# Single swaps in a minibinder against a plasmid maintenance system killer protein

The target, plasmid maintenance system killer from an unclassified Aureimonas: MDIASIRHKALQDFAQTGRSKGLPGNLVGRLRNMLAYLNAIVTTEELKLPPNFGAHQLGGDRAGIWSLTLTKNWRMTFCINEALEIEDLDLEDYH

The starting minibinder, 94 residues long: SRLEDIYEGLRALEKLADEYESNPAFKYKDFHRLVKIYLIKLKDLAQSEALSRLVSDAMRELEEGRDSEERMKAYVGKLREYVRRMRETVEREQ

Here is the predicted structure of the unmutated complex.
Amino acid sequence: MDIASIRHKALQDFAQTGRSKGLPGNLVGRLRNMLAYLNAIVTTEELKLPPNFGAHQLGGDRAGIWSLTLTKNWRMTFCINEALEIEDLDLEDYH
Amino acid sequence: SRLEDIYEGLRALEKLADEYESNPAFKYKDFHRLVKIYLIKLKDLAQSEALSRLVSDAMRELEEGRDSEERMKAYVGKLREYVRRMRETVEREQ
């Protein structure tokens, strides 16, 4: 799935250059793996096929936003638009 | 559980190999993409160096074969061998 926009600046730099400055060092390998996964999928249904990185949609005031679990403290979030592109890809610390 | 998720990924790879060999309409680029998805999932689930190395090797050989139907069909036997070794590794670590 094409990634149309990345909100997190260090993640954007990592996706474009492979340089990991500004990212938690213990996440770099998983982030590379997750970006490869997001690029490889072509449908929303593929996000839900197990095993699925804890893929789910958030609720409440963030309803419709997708979440993938990196660790107990970190998640990757994004929207999927009508063209099946990933938008507002972000890396969130949620302690 | 993580163990159940690993076995589910291994079963999915075996099923993909079977379907690709038996279905002439199954395009090699679709096989490549779907195998890559499940190897990425297994890479995330792997907690041992032995399992992680097997997954990485399977991924590297997948990418080396991505350029043609002939190379991708030759990869199928290698994938089955990697899956067999991954099962043995997981069982040994239990």

The site has a helical portion, carrying target R30, N33, A36, Y37, A40 and E46, and loops that contribute I41, V42 and the stretch from L49 to F53. It is largely nonpolar, flanked by the charges of R30 and E46. The binder lays helix 2 across this surface, while helix 1 reaches the target's paired prolines, P50 and P51.

All structures and outcomes here are computed, and none has been measured in an experiment. Each trial makes one swap in the reference, meaning the best design so far.

1. R71K changes a residue in binder helix 4 that has no lasting contact with the target. The variant is predicted to bind worse. Lysine makes no steady contact either, but the binder shifts: its I37 loses target Y37, and its K41 loses target Y37 and F53. The effect is presumably indirect, and the contacts do not explain how it arises.

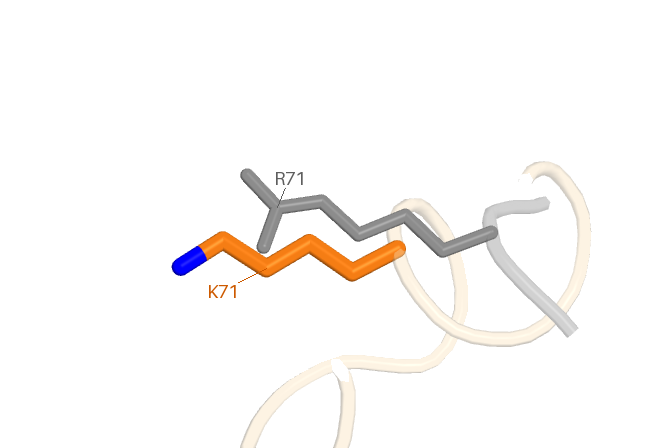
Binder R71K, with the old side chain gray and the new one orange; target residues are blue in close-ups, but none is near enough to appear here. In every panel, a dashed line is a polar contact in that particular model; a bond that most other predictions lack is treated as absent in the text.

2. E8Y puts an aromatic ring in binder helix 1, where the glutamate rests against target P50. Computed binding goes down sharply, and the binder can no longer be placed reliably. Tyrosine often stacks well on proline, but here the loss of the carboxylate may outweigh anything a ring offers.

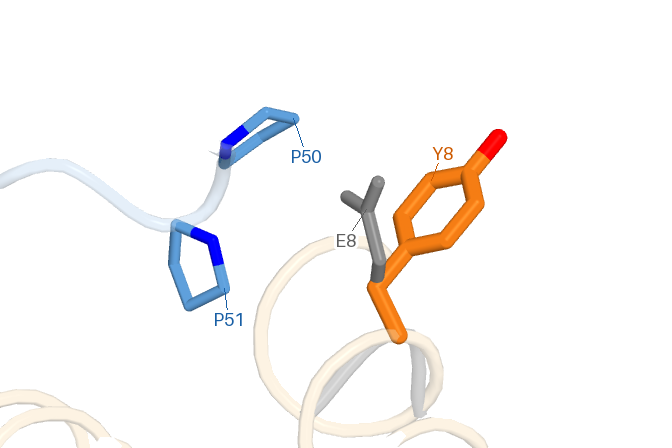
Binder E8Y, laid onto the reference pose beside target P50 and P51.

3. D5F, a turn earlier in the same helix, replaces an aspartate lying against target P51. This is a much poorer predicted binder, with no dependable arrangement on the target. The space beside the proline may suit a short side chain better than a bulky phenyl group.

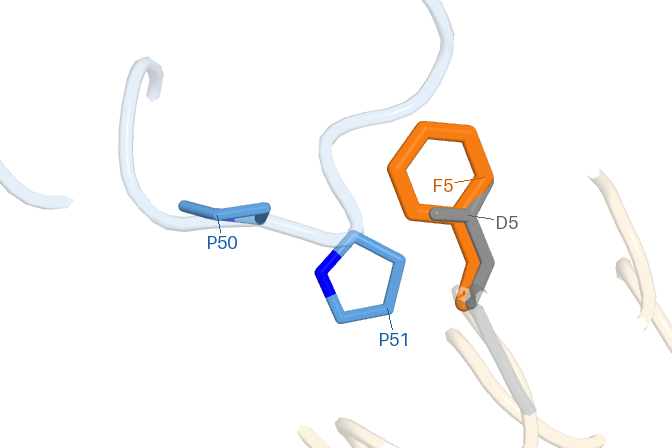
Binder D5F, superimposed on the reference pose near target P50 and P51.

4. I40N introduces an amide in binder helix 2, where isoleucine nestles against target N33, A36 and Y37. The swap is expected to reduce affinity greatly. The modelled complex is too uncertain to read for new contacts. Asparagine probably covers the alanine and the tyrosine ring poorly, and burying its amide would cost hydrogen bonds to water.

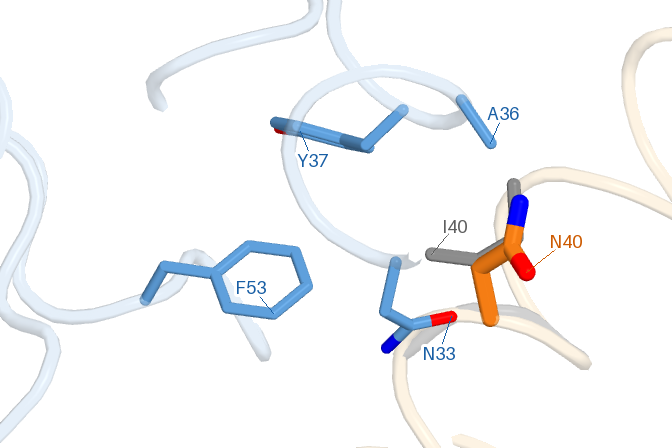
Binder I40N, laid onto the reference pose among target N33, A36, Y37 and F53.

5. R33I exchanges a binder arginine that lies along target A40 and V42, hydrogen bonds to the A40 backbone and forms a salt bridge with target E46. The variant is predicted to bind far worse, and its placement is unresolved. Isoleucine offers nonpolar surface but can make neither polar interaction, which likely accounts for the loss.

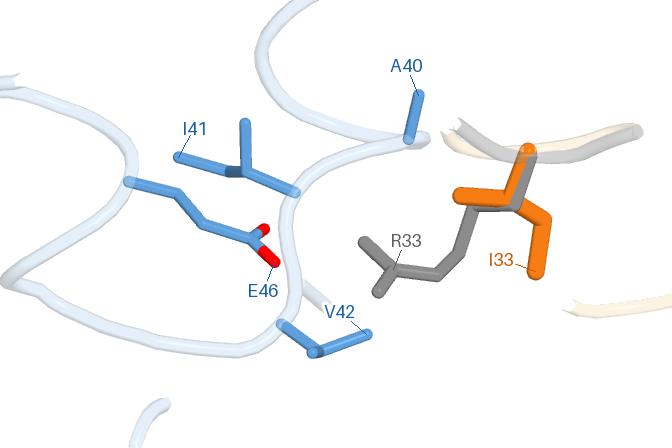
Binder R33I, overlaid on the reference pose with target A40, I41, V42 and E46.

6. K41R keeps the positive charge of a binder lysine that touches target Y37, P51 and F53 and hydrogen bonds to the backbone of L49 and P51. Computed binding drops steeply, leaving no trustworthy picture of the complex. A plausible reading is that the broad guanidinium group does not fit between the target's loop and its aromatic rings.

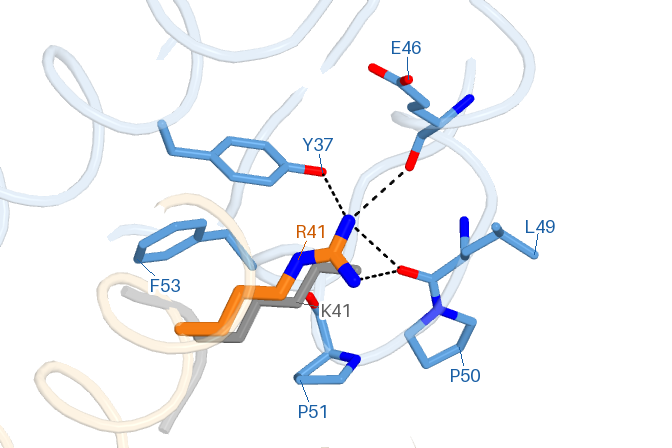
Binder K41R with target Y37, E46, L49, P50, P51 and F53.

7. E8Q turns the binder glutamate beside target P50 into its neutral amide. The result is a far poorer predicted binder with no well-defined position on the target. Since the two side chains are nearly the same shape, the charge seems to matter. The starting design is still the reference.

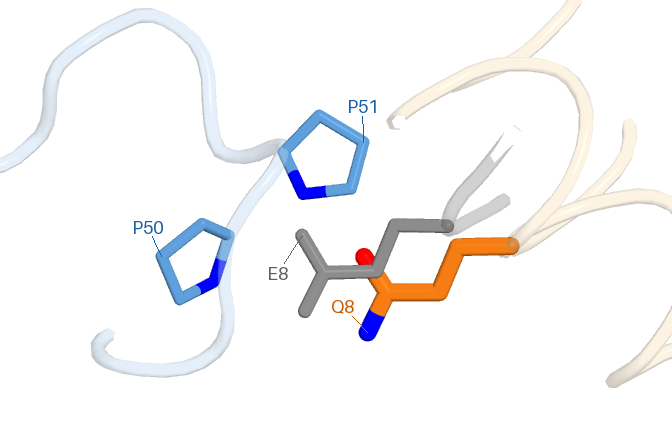
Binder E8Q next to target P50 and P51.

8. L34K places a positive charge in binder helix 2, where leucine only grazes target E46. The swap is expected to enhance affinity greatly, and it is carried forward into the new reference. Lysine also just brushes E46, and binder K41 loses its contact with target F53, so direct contacts do not explain the gain. Longer-range attraction to the glutamate, or removal of an exposed leucine, may contribute.

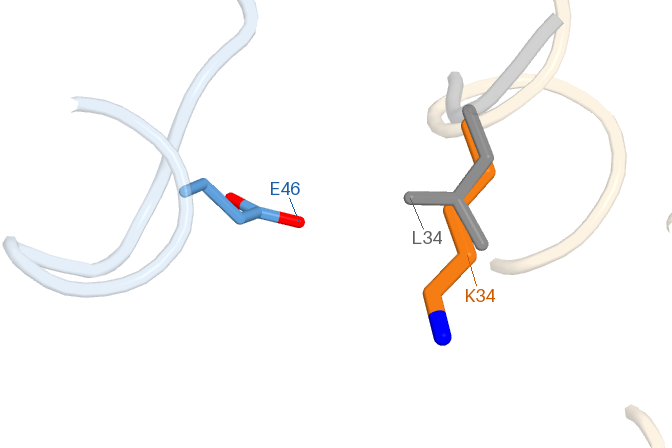
Binder L34K beside target E46.

9. E8K reverses the charge of the helix 1 glutamate, which in this reference only skims target P50 and P51. Computed binding goes far down, and no reliable docking emerges. This again points to the negative charge. With so little direct contact, the glutamate may be serving the binder's own structure, perhaps by pairing with R11 one turn along the helix.

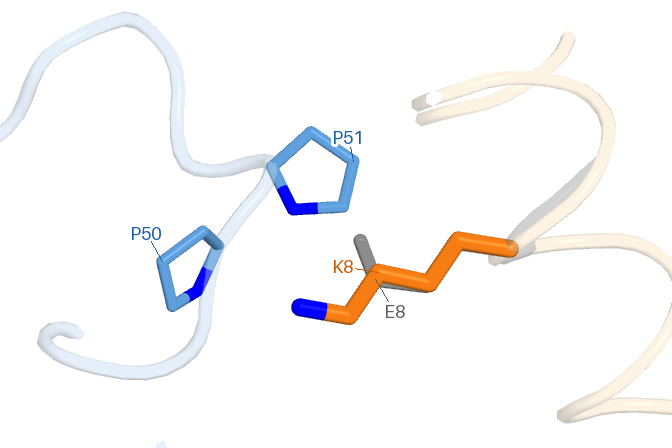
Binder E8K, laid onto the reference pose near target P50 and P51.

10. I40V trims one carbon from the binder side chain seated against target N33, A36 and Y37. The variant is predicted to bind much worse. Valine still touches the same residues, so the difference probably lies in how snugly it fills the space. Together with I40N, this suggests that the spot needs the full nonpolar volume of isoleucine.

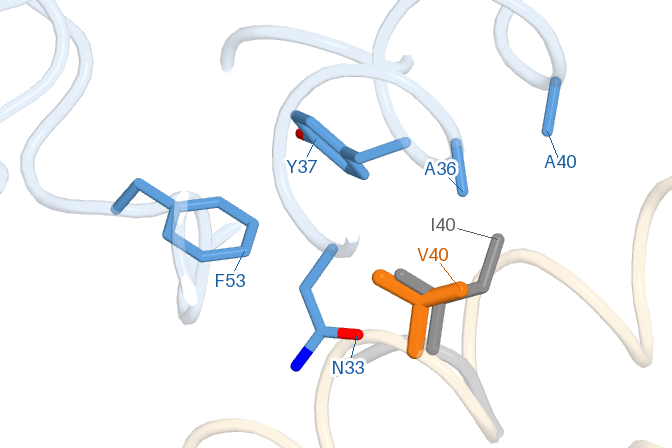
Binder I40V among target N33, A36, Y37, A40 and F53.

11. K43F sets a ring where the binder lysine makes only glancing contact with target N33. Predicted binding is essentially unchanged, and the reference keeps its lysine. Phenylalanine is just as loosely engaged with N33, while neighbouring binder D44 loses both its hydrogen bond and its packing with that asparagine. Position 43 seems peripheral enough to accept quite different side chains.

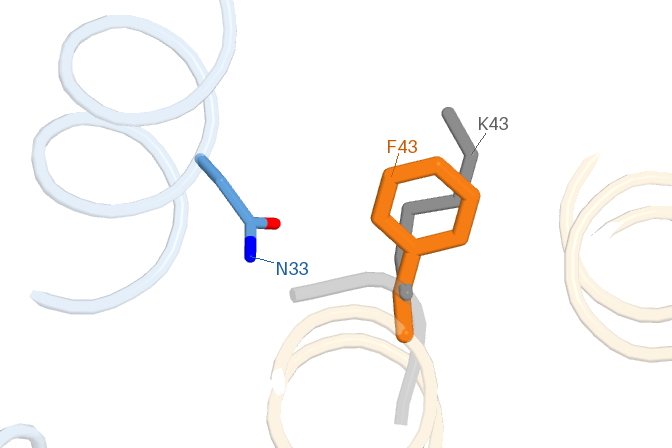
Binder K43F alongside target N33.

12. D44I replaces a binder aspartate that contacts target R30, N33 and F53, forming a salt bridge with the arginine and a hydrogen bond with the asparagine. This is expected to reduce affinity by a wide margin. Isoleucine still meets N33 and F53 but lets go of R30. Elsewhere, binder R33 loses its hydrogen bond to the target A40 backbone, binder I40 loses target N33, and binder K41 loses target Y37. The salt bridge likely helps seat the whole helix.

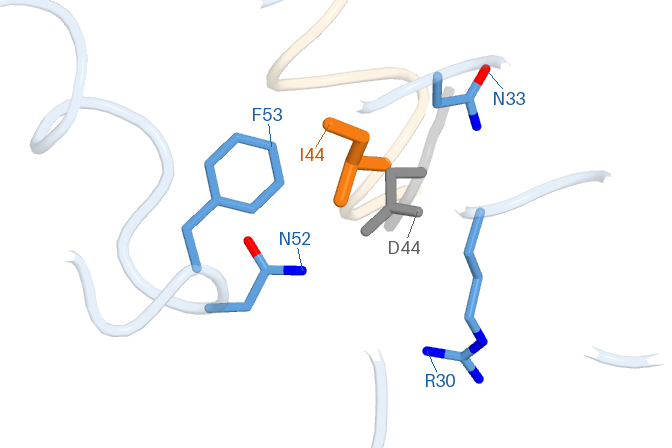
Binder D44I with target R30, N33, N52 and F53.

13. D5E lengthens the binder's acidic side chain at target P51 by one methylene. The variant is a poorer predicted binder, although glutamate retains both the charge and the proline contact. The contacts give no clear cause, but as with D5F, a preference for a short side chain would fit.

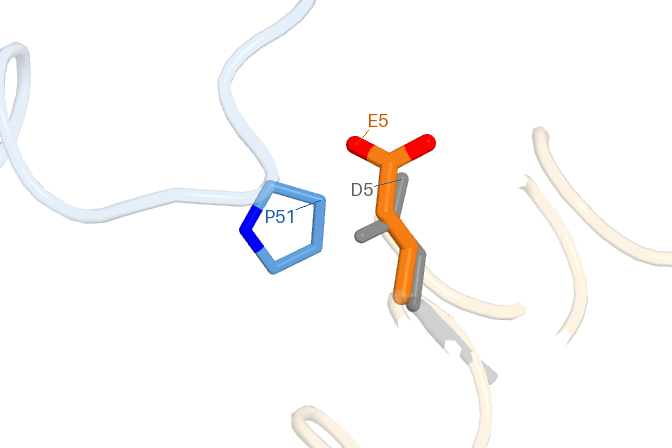
Binder D5E beside target P51.

14. E8F substitutes a nonpolar ring for the binder glutamate at the fringe of target P50 and P51. Computed binding falls a long way. The ring does settle against P50, but the binder moves and its D44 no longer touches or hydrogen bonds to target N33. Tyrosine, glutamine, lysine and phenylalanine all remove the negative charge at position 8, which is the simplest explanation for their shared outcome.

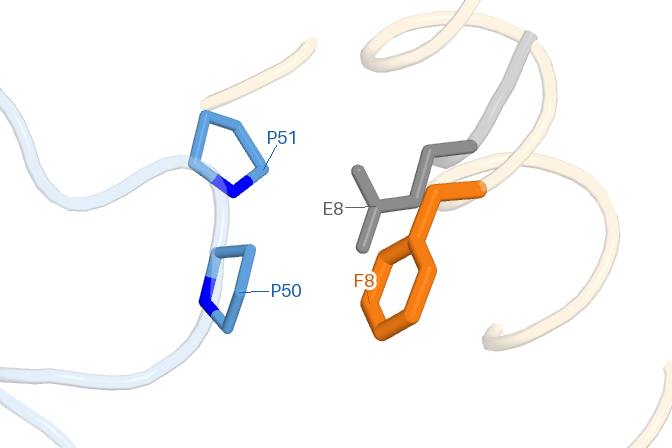
Binder E8F with target P50 and P51.

15. K41P puts proline into binder helix 2, replacing the lysine that rests on target Y37 and P51 and hydrogen bonds to the backbone of L49 and P51. The variant is predicted to bind better and becomes the reference, with L34K retained. Proline gives up those hydrogen bonds but sits against target Y37, P51 and F53. Binder K34 now forms a salt bridge with target E46 and binder I40 reaches target F53, while binder D44 loses its hydrogen bond and packing with target N33. Proline usually strains a helix, but here its compact ring seems to suit a nonpolar recess, consistent with the poor showing of the larger arginine.

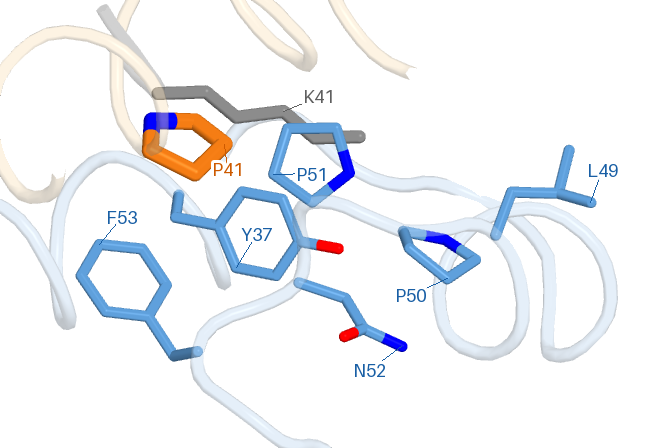
Binder K41P with target Y37 and the loop from L49 to F53.

16. R33G removes the binder side chain that covers target A40 and V42, bonds to the A40 backbone and pairs with E46. The variant is predicted to bind far worse, so the arginine stays. Glycine has no persistent contact, and the binder repositions. Its K34 loses the salt bridge to target E46, its I37 leaves target A40, and its I40 leaves target F53. Binder K36, Y38 and P41 pick up target A40, L49 and P50, respectively, without making up the difference. As R33I also suggests, the arginine probably anchors this end of the helix.

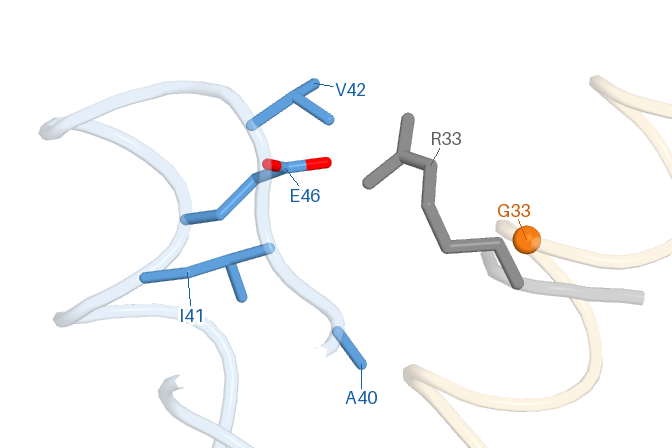
Binder R33G with target A40, I41, V42 and E46.

The best design overall carries L34K and K41P. It is predicted to bind far better than the start, and its interface is modelled with confidence.

Its sequence: SRLEDIYEGLRALEKLADEYESNPAFKYKDFHRKVKIYLIPLKDLAQSEALSRLVSDAMRELEEGRDSEERMKAYVGKLREYVRRMRETVEREQ

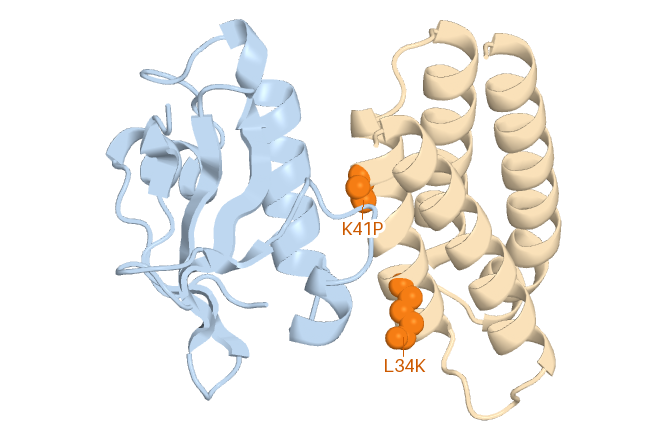
The whole final complex, with the target pale blue, the binder pale orange and the changed side chains, K34 and P41, as orange spheres.

For this target, the predictions favor a helix with a closely fitted nonpolar middle and a charged anchor at each end. In the middle, binder I37 meets target A40, I41 and E46, and binder I40 covers target N33, A36, Y37 and F53. Position 40 prefers isoleucine to the smaller valine or the polar asparagine. At position 41, compact proline does best of the residues tried against target Y37, P51 and F53. Binder L42 and L45 add contact with target P51, although they, like I37, are untested by any swap.

At one end, the predictions favor binder R33, which engages both target E46 and the A40 backbone, with K34 as a second positive partner for that glutamate. At the other, they favor the acidic binder D44 opposite target R30. Its hydrogen bond to target N33 appears dispensable, and nearby binder position 43 accepts either lysine or phenylalanine.

The changes to avoid, on these predictions, are removing either charged anchor, shrinking binder position 40, enlarging position 41, and offering aromatic rings from helix 1 to the target's prolines. That helix does best with the short aspartate at position 5 and the negatively charged glutamate at position 8, even though neither is among the final design's main contacts.